Designing a minibinder against a Colwellia Gp2 protein

The target is the Inovirus-type Gp2 protein from Colwellia sp. MB02u-6, or possibly one domain of it.

Target sequence: MALDRLFRLCQTMLYYYSRVFIVRIDLHPVDFSADNKVMSIFLNKFISKLEKQYQCKVGYFCAREQNKSDKQHYHLALLLSGHKAMLPHNILTQLKTDWIQHCQGSVYFVDKPYYVIYRGDKASINPAIYRLSYLIKNHTKEHNKPANSYLCNVIKLKPNNKGNVLNEKLLVDPLITHQMLSK

Starting binder: SPQEEKIARLYKEIYEQIEKKGPNPDQAKIIRDGLAQIEKTIKQGDLELAIIFLEALLDYIEALN

Computed backbone of the complex, before any changes:
Amino acid sequence: MALDRLFRLCQTMLYYYSRVFIVRIDLHPVDFSADNKVMSIFLNKFISKLEKQYQCKVGYFCAREQNKSDKQHYHLALLLSGHKAMLPHNILTQLKTDWIQHCQGSVYFVDKPYYVIYRGDKASINPAIYRLSYLIKNHTKEHNKPANSYLCNVIKLKPNNKGNVLNEKLLVDPLITHQMLSK
Amino acid sequence: SPQEEKIARLYKEIYEQIEKKGPNPDQAKIIRDGLAQIEKTIKQGDLELAIIFLEALLDYIEALN
């Protein structure tokens, strides 16, 4: 489920980094596509670029939105170490430039397209997850959407002796997620 | 011009908060780099993005101890 994947991605980033910087942007391709190949190729290249520039793990979650036969839109969230990224400036500028170069599409800058979340801090985590979950809320449930409704990279937890149990460091409140789903 | 007025207000708030918060040298470098990127964005004429960047910088400064 897309929400579970977003939840897991946030948990994994907070496992690796006590501070996580999140950037949000909407990306619009130029043409309709039944698959997400244009986006997945873009994300693979862009994530590799950011990992090199920031010298940290970079996570992404990308929800596909399409109503009927309209051109699909993508809601992208990027997650970086908050020790390496403190402002959205370079990331958003590069996203705009590289997306346009990749497919001649367009970007839309959402209001307040950045968040900082801290391990162990409900006050920072809960609002960020709420907004991210709301933005991926599927308003097009009238279409059966198989596996093409989102893209997300997998960042593996190292099975080492750190003993950092993700559940103990998990600060995403399941109650907030439950409230989102029940509305 | 409403965008230019908002940009002016955000700059004023940023400088007031810098003085209030007294950022350390590492924080001051982040702020200086952010201000330089905002100036570049304004010179390129992307005022919507410049406002987003100003708001992000202000949020960063306000969160300093």

All structures and effects described here come from computation, not from experiment.

What do p.Ala56Gly and p.Tyr60Arg do to the starting binder, our first reference? Its Ala56 rests on the target's Pro88 and Tyr114, with a backbone hydrogen bond to the latter, while Tyr60 lies against target Met86 and Leu87. The pair is predicted to diminish binding greatly, leaving no reliable pose. Glycine may loosen the third helix, and arginine probably suits that greasy patch poorly.

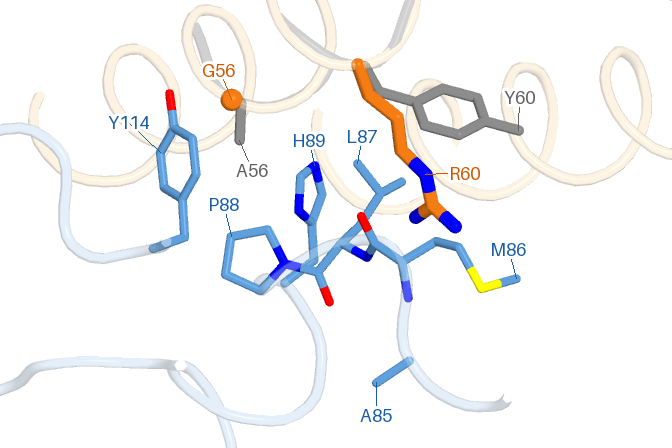
p.Tyr60Arg and p.Ala56Gly, overlaid on the reference pose near target Met86, Leu87, Pro88 and Tyr114, with old side chains gray, new ones orange and target residues blue. Only one of the repeated predictions is pictured each time, with dashes for its possible hydrogen bonds; the text counts only contacts that most of the models share.

How about p.Asp46Leu, p.Phe53Leu and p.Leu57Tyr? The binder's loop residue Asp46 forms a salt bridge with target Lys96, Phe53 meets target His89 and Leu92, and Leu57 touches target Leu87. By the model, this variant is far less likely to bind, and its placement is uncertain. Losing both a charge pair and an aromatic ring could explain it.

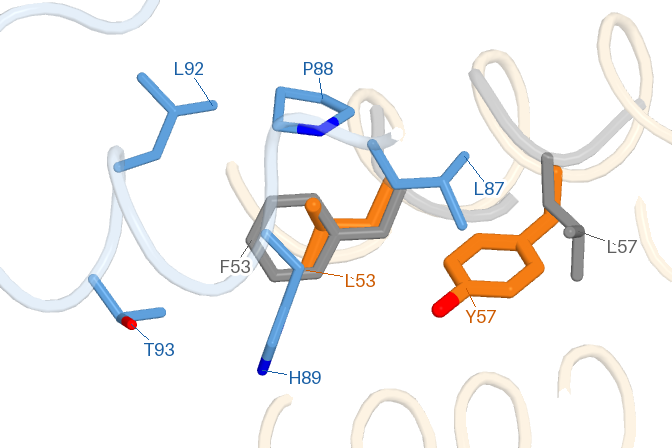
p.Phe53Leu and p.Leu57Tyr beside target Leu87, His89 and Leu92.

Can the binder take p.Ile30Val with p.Ala56Arg? Ile30, on the second helix, covers the target's Met86 and Leu87, and Ala56 sits against its Pro88 and Tyr114. Predicted binding falls steeply, and no convincing complex emerges. Arginine may be too long for the space alanine fills.

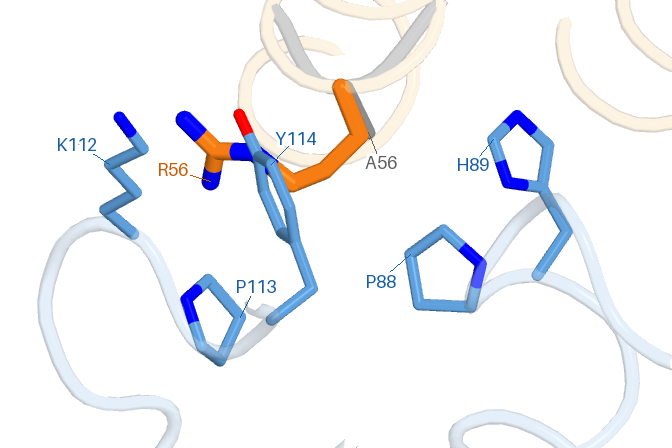
p.Ala56Arg, overlaid on the reference pose near target Pro88 and Tyr114.

What follows from p.Gln37His, p.Ile52Phe and p.Glu55Ala? Gln37 touches target His89 and hydrogen-bonds to Asn90, while Ile52 lies on target Phe109 and Pro113. Glu55 has a backbone hydrogen bond with target Tyr114 but sits near the like-charged Asp111. Together they are predicted to diminish binding sharply. His37 reaches target Thr93 and Phe52 adds target Leu92, but Ala55 loses contact, as do two pairings further along: Asp59's hydrogen bond to target Tyr114 and Tyr60's packing on target Met86. The larger ring may shift the helix.

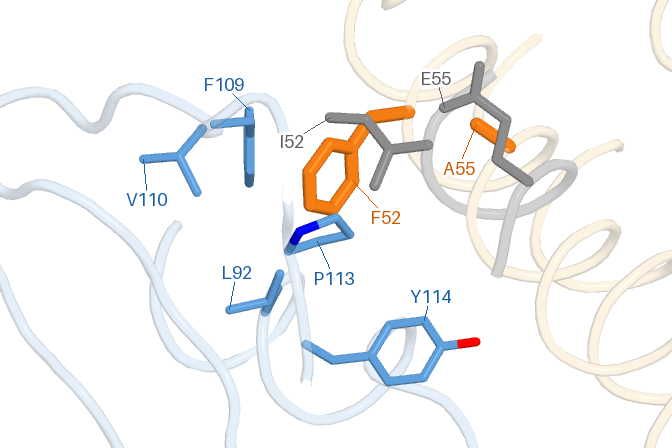
p.Ile52Phe and p.Glu55Ala near target Leu92, Phe109, Pro113 and Tyr114.

Do p.Arg32Lys, p.Gln37Lys and p.Lys43Glu matter? Of these binder residues, only Gln37 steadily touches the target, at His89 and Asn90. The variant is about as likely to bind, by the model, so the reference stays. Lys37 reproduces glutamine's contacts and the other two remain uninvolved, which probably explains the tie.

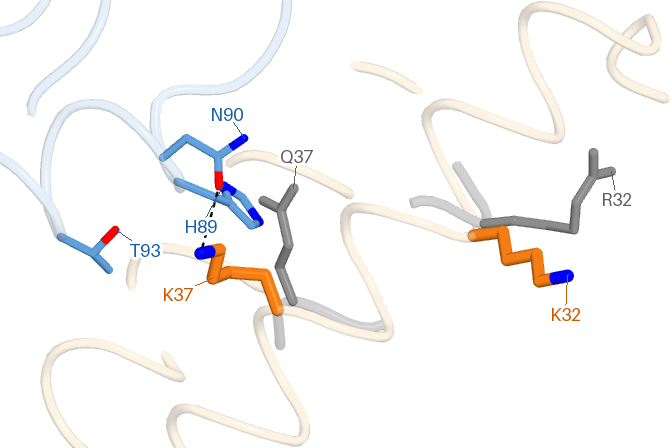
p.Gln37Lys and p.Arg32Lys, with target His89, Asn90 and Thr93.

Where do p.Ile38Lys, p.Ala56Pro and p.Asp59Ser lead? Ile38 leans on target His89, Ala56 on target Pro88 and Tyr114, and Asp59 pairs with target Lys112 while hydrogen-bonding to Tyr114. The model makes binding much less likely and cannot settle on a pose. Proline tends to disrupt helices, and serine cannot form a salt bridge, so both are plausible causes.

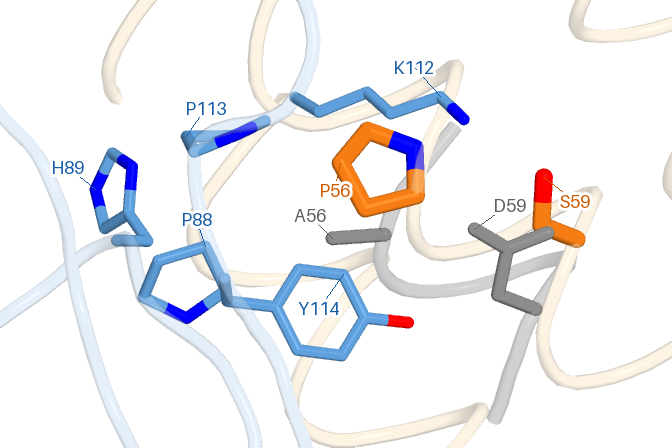
p.Ala56Pro and p.Asp59Ser near target Pro88, Lys112 and Tyr114.

What happens with p.Gly34Ser and p.Glu48Lys? Gly34 only grazes the target's Leu87 and His89, and Glu48 has no lasting partner. This pair is predicted to boost binding and becomes the reference. Ser34 hydrogen-bonds to target His89, and Lys48 to target Tyr108 and the Phe109 backbone. These bonds seem to outweigh the packing that Ile30 and Leu57 lose on target Leu87, though neither mutation is tested alone.

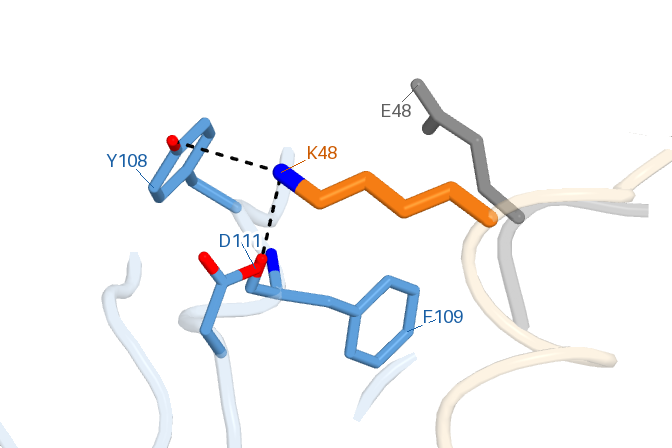
p.Glu48Lys beside target Tyr108, Phe109 and Asp111.

How does this reference respond to p.Gln37Met and p.Leu49Ala? Here Gln37 touches target His89 and hydrogen-bonds to Thr93, while Leu49 rests on target Phe109. The variant is less likely to bind, by the model. Met37 lies against target His89 and Asn90 without the hydrogen bond, and Lys48 loses its bond to the target backbone. Ala49 still reaches target Phe109 but presumably covers less of it.

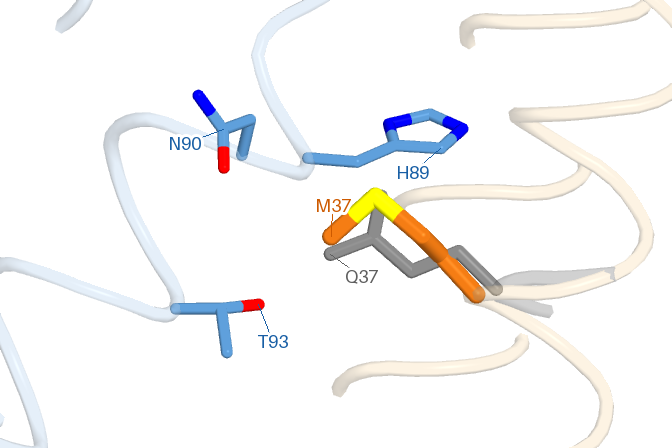
p.Gln37Met beside target His89, Asn90 and Thr93.

What if the mutations are p.Ser34Glu and p.Ala56Val? Ser34 bonds to target His89, and Ala56 nestles against target Pro88 and Tyr114. A large drop in binding is predicted. Glu34 keeps the hydrogen bond and Val56 adds target Pro113, but the backbone bond to target Tyr114 disappears, along with Asp59's salt bridge and Ile30's contact with target Met86. The extra bulk may push the partners apart.

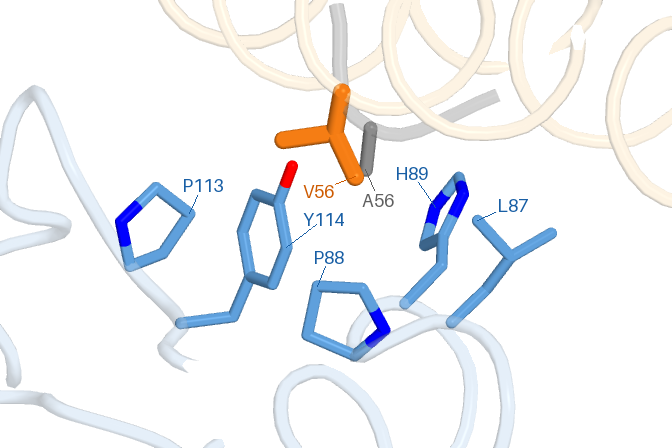
p.Ala56Val among target Pro88, Pro113 and Tyr114.

And p.Leu49Ile, p.Phe53Glu and p.Ala56Phe? The original residues run along the third helix, meeting the target at Phe109, at His89 and Leu92, and at Pro88 and Tyr114, respectively. Binding becomes far less likely in the model, with no trustworthy pose. The variant probably puts a charge against nonpolar surface and a ring where there is little room.

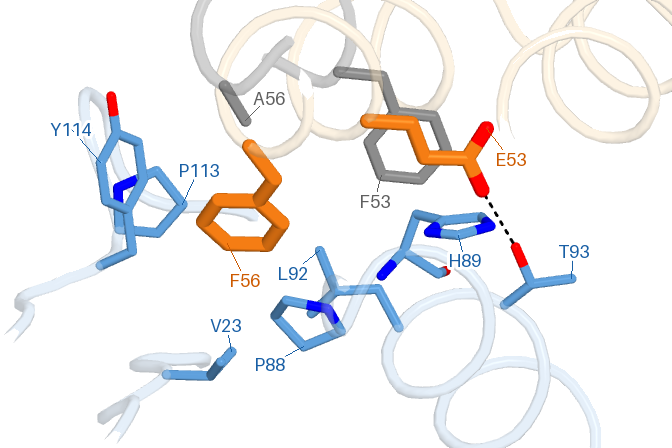
p.Ala56Phe and p.Phe53Glu near target Pro88, His89, Leu92 and Tyr114.

What comes of p.Gln37Phe, p.Lys48Glu and p.Tyr60Phe? Gln37 contacts target His89 and Thr93, Lys48 bonds to target Tyr108 and Phe109, and Tyr60 covers target Met86 and Leu87. The result is more likely to bind, by the model, and takes over as the reference. Phe37 spreads across target His89, Asn90 and Thr93, the restored Glu48 lies on target Phe109, and Phe60 keeps tyrosine's partners. Phe53 also gains target Pro88. Broader aromatic packing may be responsible, and lysine's hydrogen bonds appear dispensable.

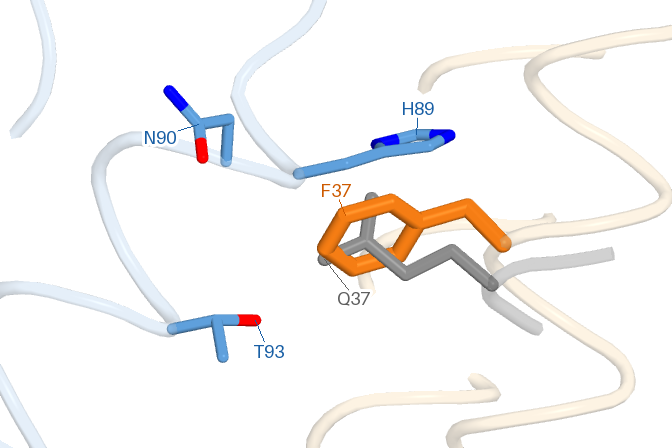
p.Gln37Phe beside target His89, Asn90 and Thr93.

How do p.Phe53Ile and p.Glu55Gln fare? Phe53 now spans target Pro88, His89 and Leu92. Glu55, still near target Asp111, touches Lys112 and has its backbone bond with Tyr114. They are predicted to diminish binding markedly. Ile53 retains only target His89, and Gln55 has no stable contact. Any relief of charge repulsion seems too small to repay those losses.

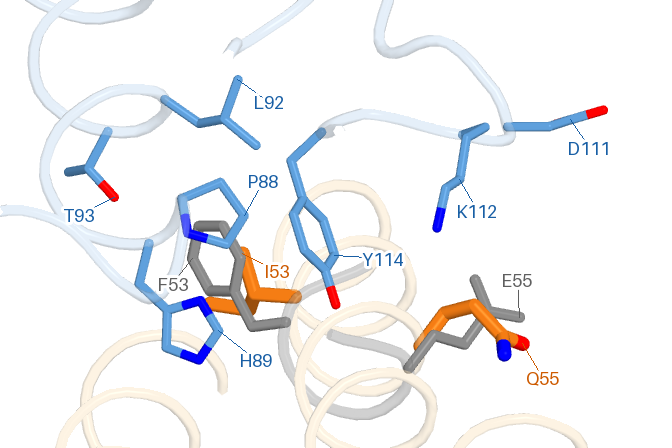
p.Phe53Ile and p.Glu55Gln near target Pro88, His89, Leu92 and Asp111.

What about p.Glu16Ala, p.Phe37Val and p.Phe53Asn? Glu16, on the first helix, has no steady target contact, while the two rings share target His89 and cover its neighbours. By the model, binding is much less likely. Val37 and Asn53 each touch target His89 alone, suggesting that they are too small to cover the surrounding surface.

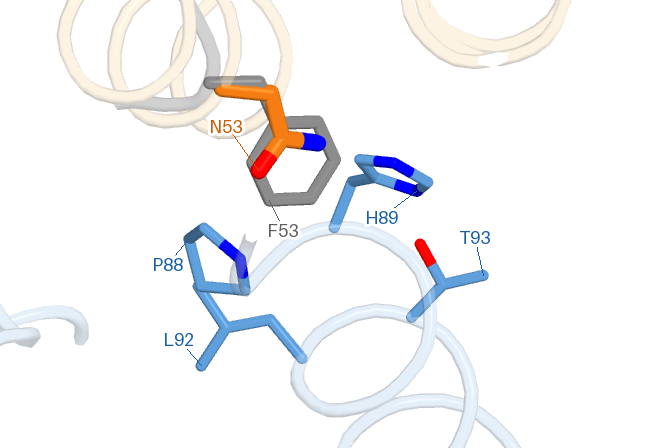
p.Phe53Asn near target Pro88, His89 and Leu92.

What is the effect of p.Leu49Pro and p.Leu57Ala? Leu49 sits on target Phe109, and Leu57 just brushes target Leu87. Modelled binding is greatly diminished. Both replacements keep those contacts, yet Glu55 and Ala56 lose their backbone bonds to target Tyr114. Proline may distort the third helix, or Ala57 may support it less well.

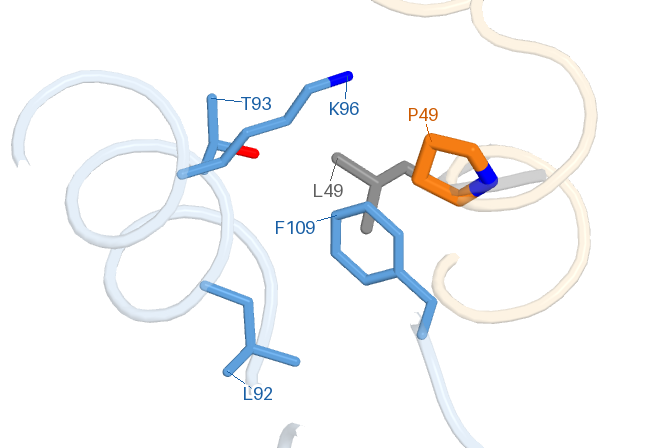
p.Leu49Pro near target Leu92, Lys96 and Phe109.

How does the binder handle p.Ile38Leu with p.Phe53Glu? Ile38 hardly reaches target His89, whereas Phe53 lies against it and against Pro88 and Leu92. The pair is predicted to diminish binding. Leu38 makes no steady contact, and Glu53 hydrogen-bonds to target His89 but gives up the other two partners. Ser34 loses its bond, and Phe37 loses target Asn90 and Thr93. The new polar contacts apparently cannot replace the ring's packing.

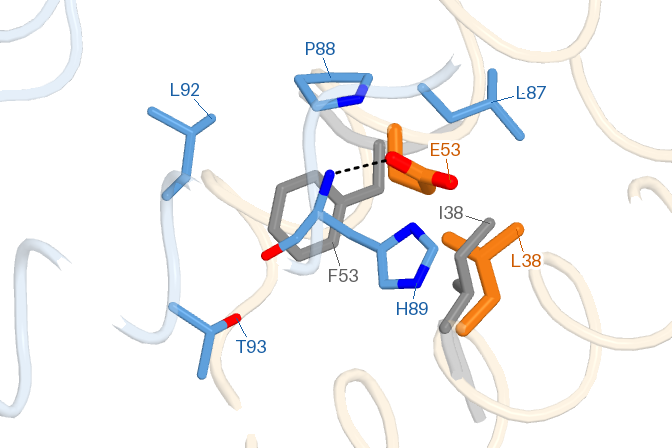
p.Phe53Glu and p.Ile38Leu near target Pro88, His89 and Leu92.

The best design overall carries p.Gly34Ser, p.Gln37Phe and p.Tyr60Phe, with position 48 back at glutamate. Its interface is modelled with confidence, and it is predicted to be far more likely to bind than the starting binder.

Final binder: SPQEEKIARLYKEIYEQIEKKGPNPDQAKIIRDSLAFIEKTIKQGDLELAIIFLEALLDFIEALN

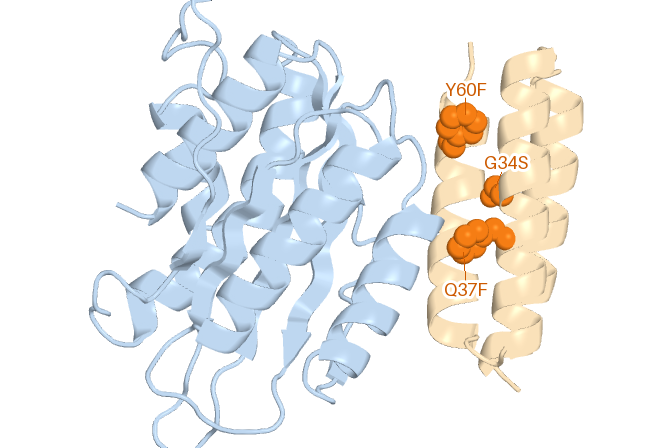
The final complex, with the target pale blue, the binder pale orange and side chains that differ from the start as orange spheres.

What does this target want? The predictions favor surrounding its His89 with binder rings at 37 and 53 and a small hydrogen-bonding residue at 34. They favor alanine at 56, close against target Pro88 and Tyr114, where it and Glu55 make backbone hydrogen bonds with the tyrosine. Nonpolar Leu49 and Ile52 cover target Phe109, Ile30 and Phe60 cover the Met86 end of the site, and Asp46 and Asp59 pair with target Lys96 and Lys112.

The predictions argue against glycine or anything larger than alanine at binder position 56, smaller or polar residues at 53, replacing Glu55, and proline in the third helix. Because mutations always arrive in groups, these preferences are inferences, firmest at 53 and 56, where every variant that changes them is predicted to diminish binding.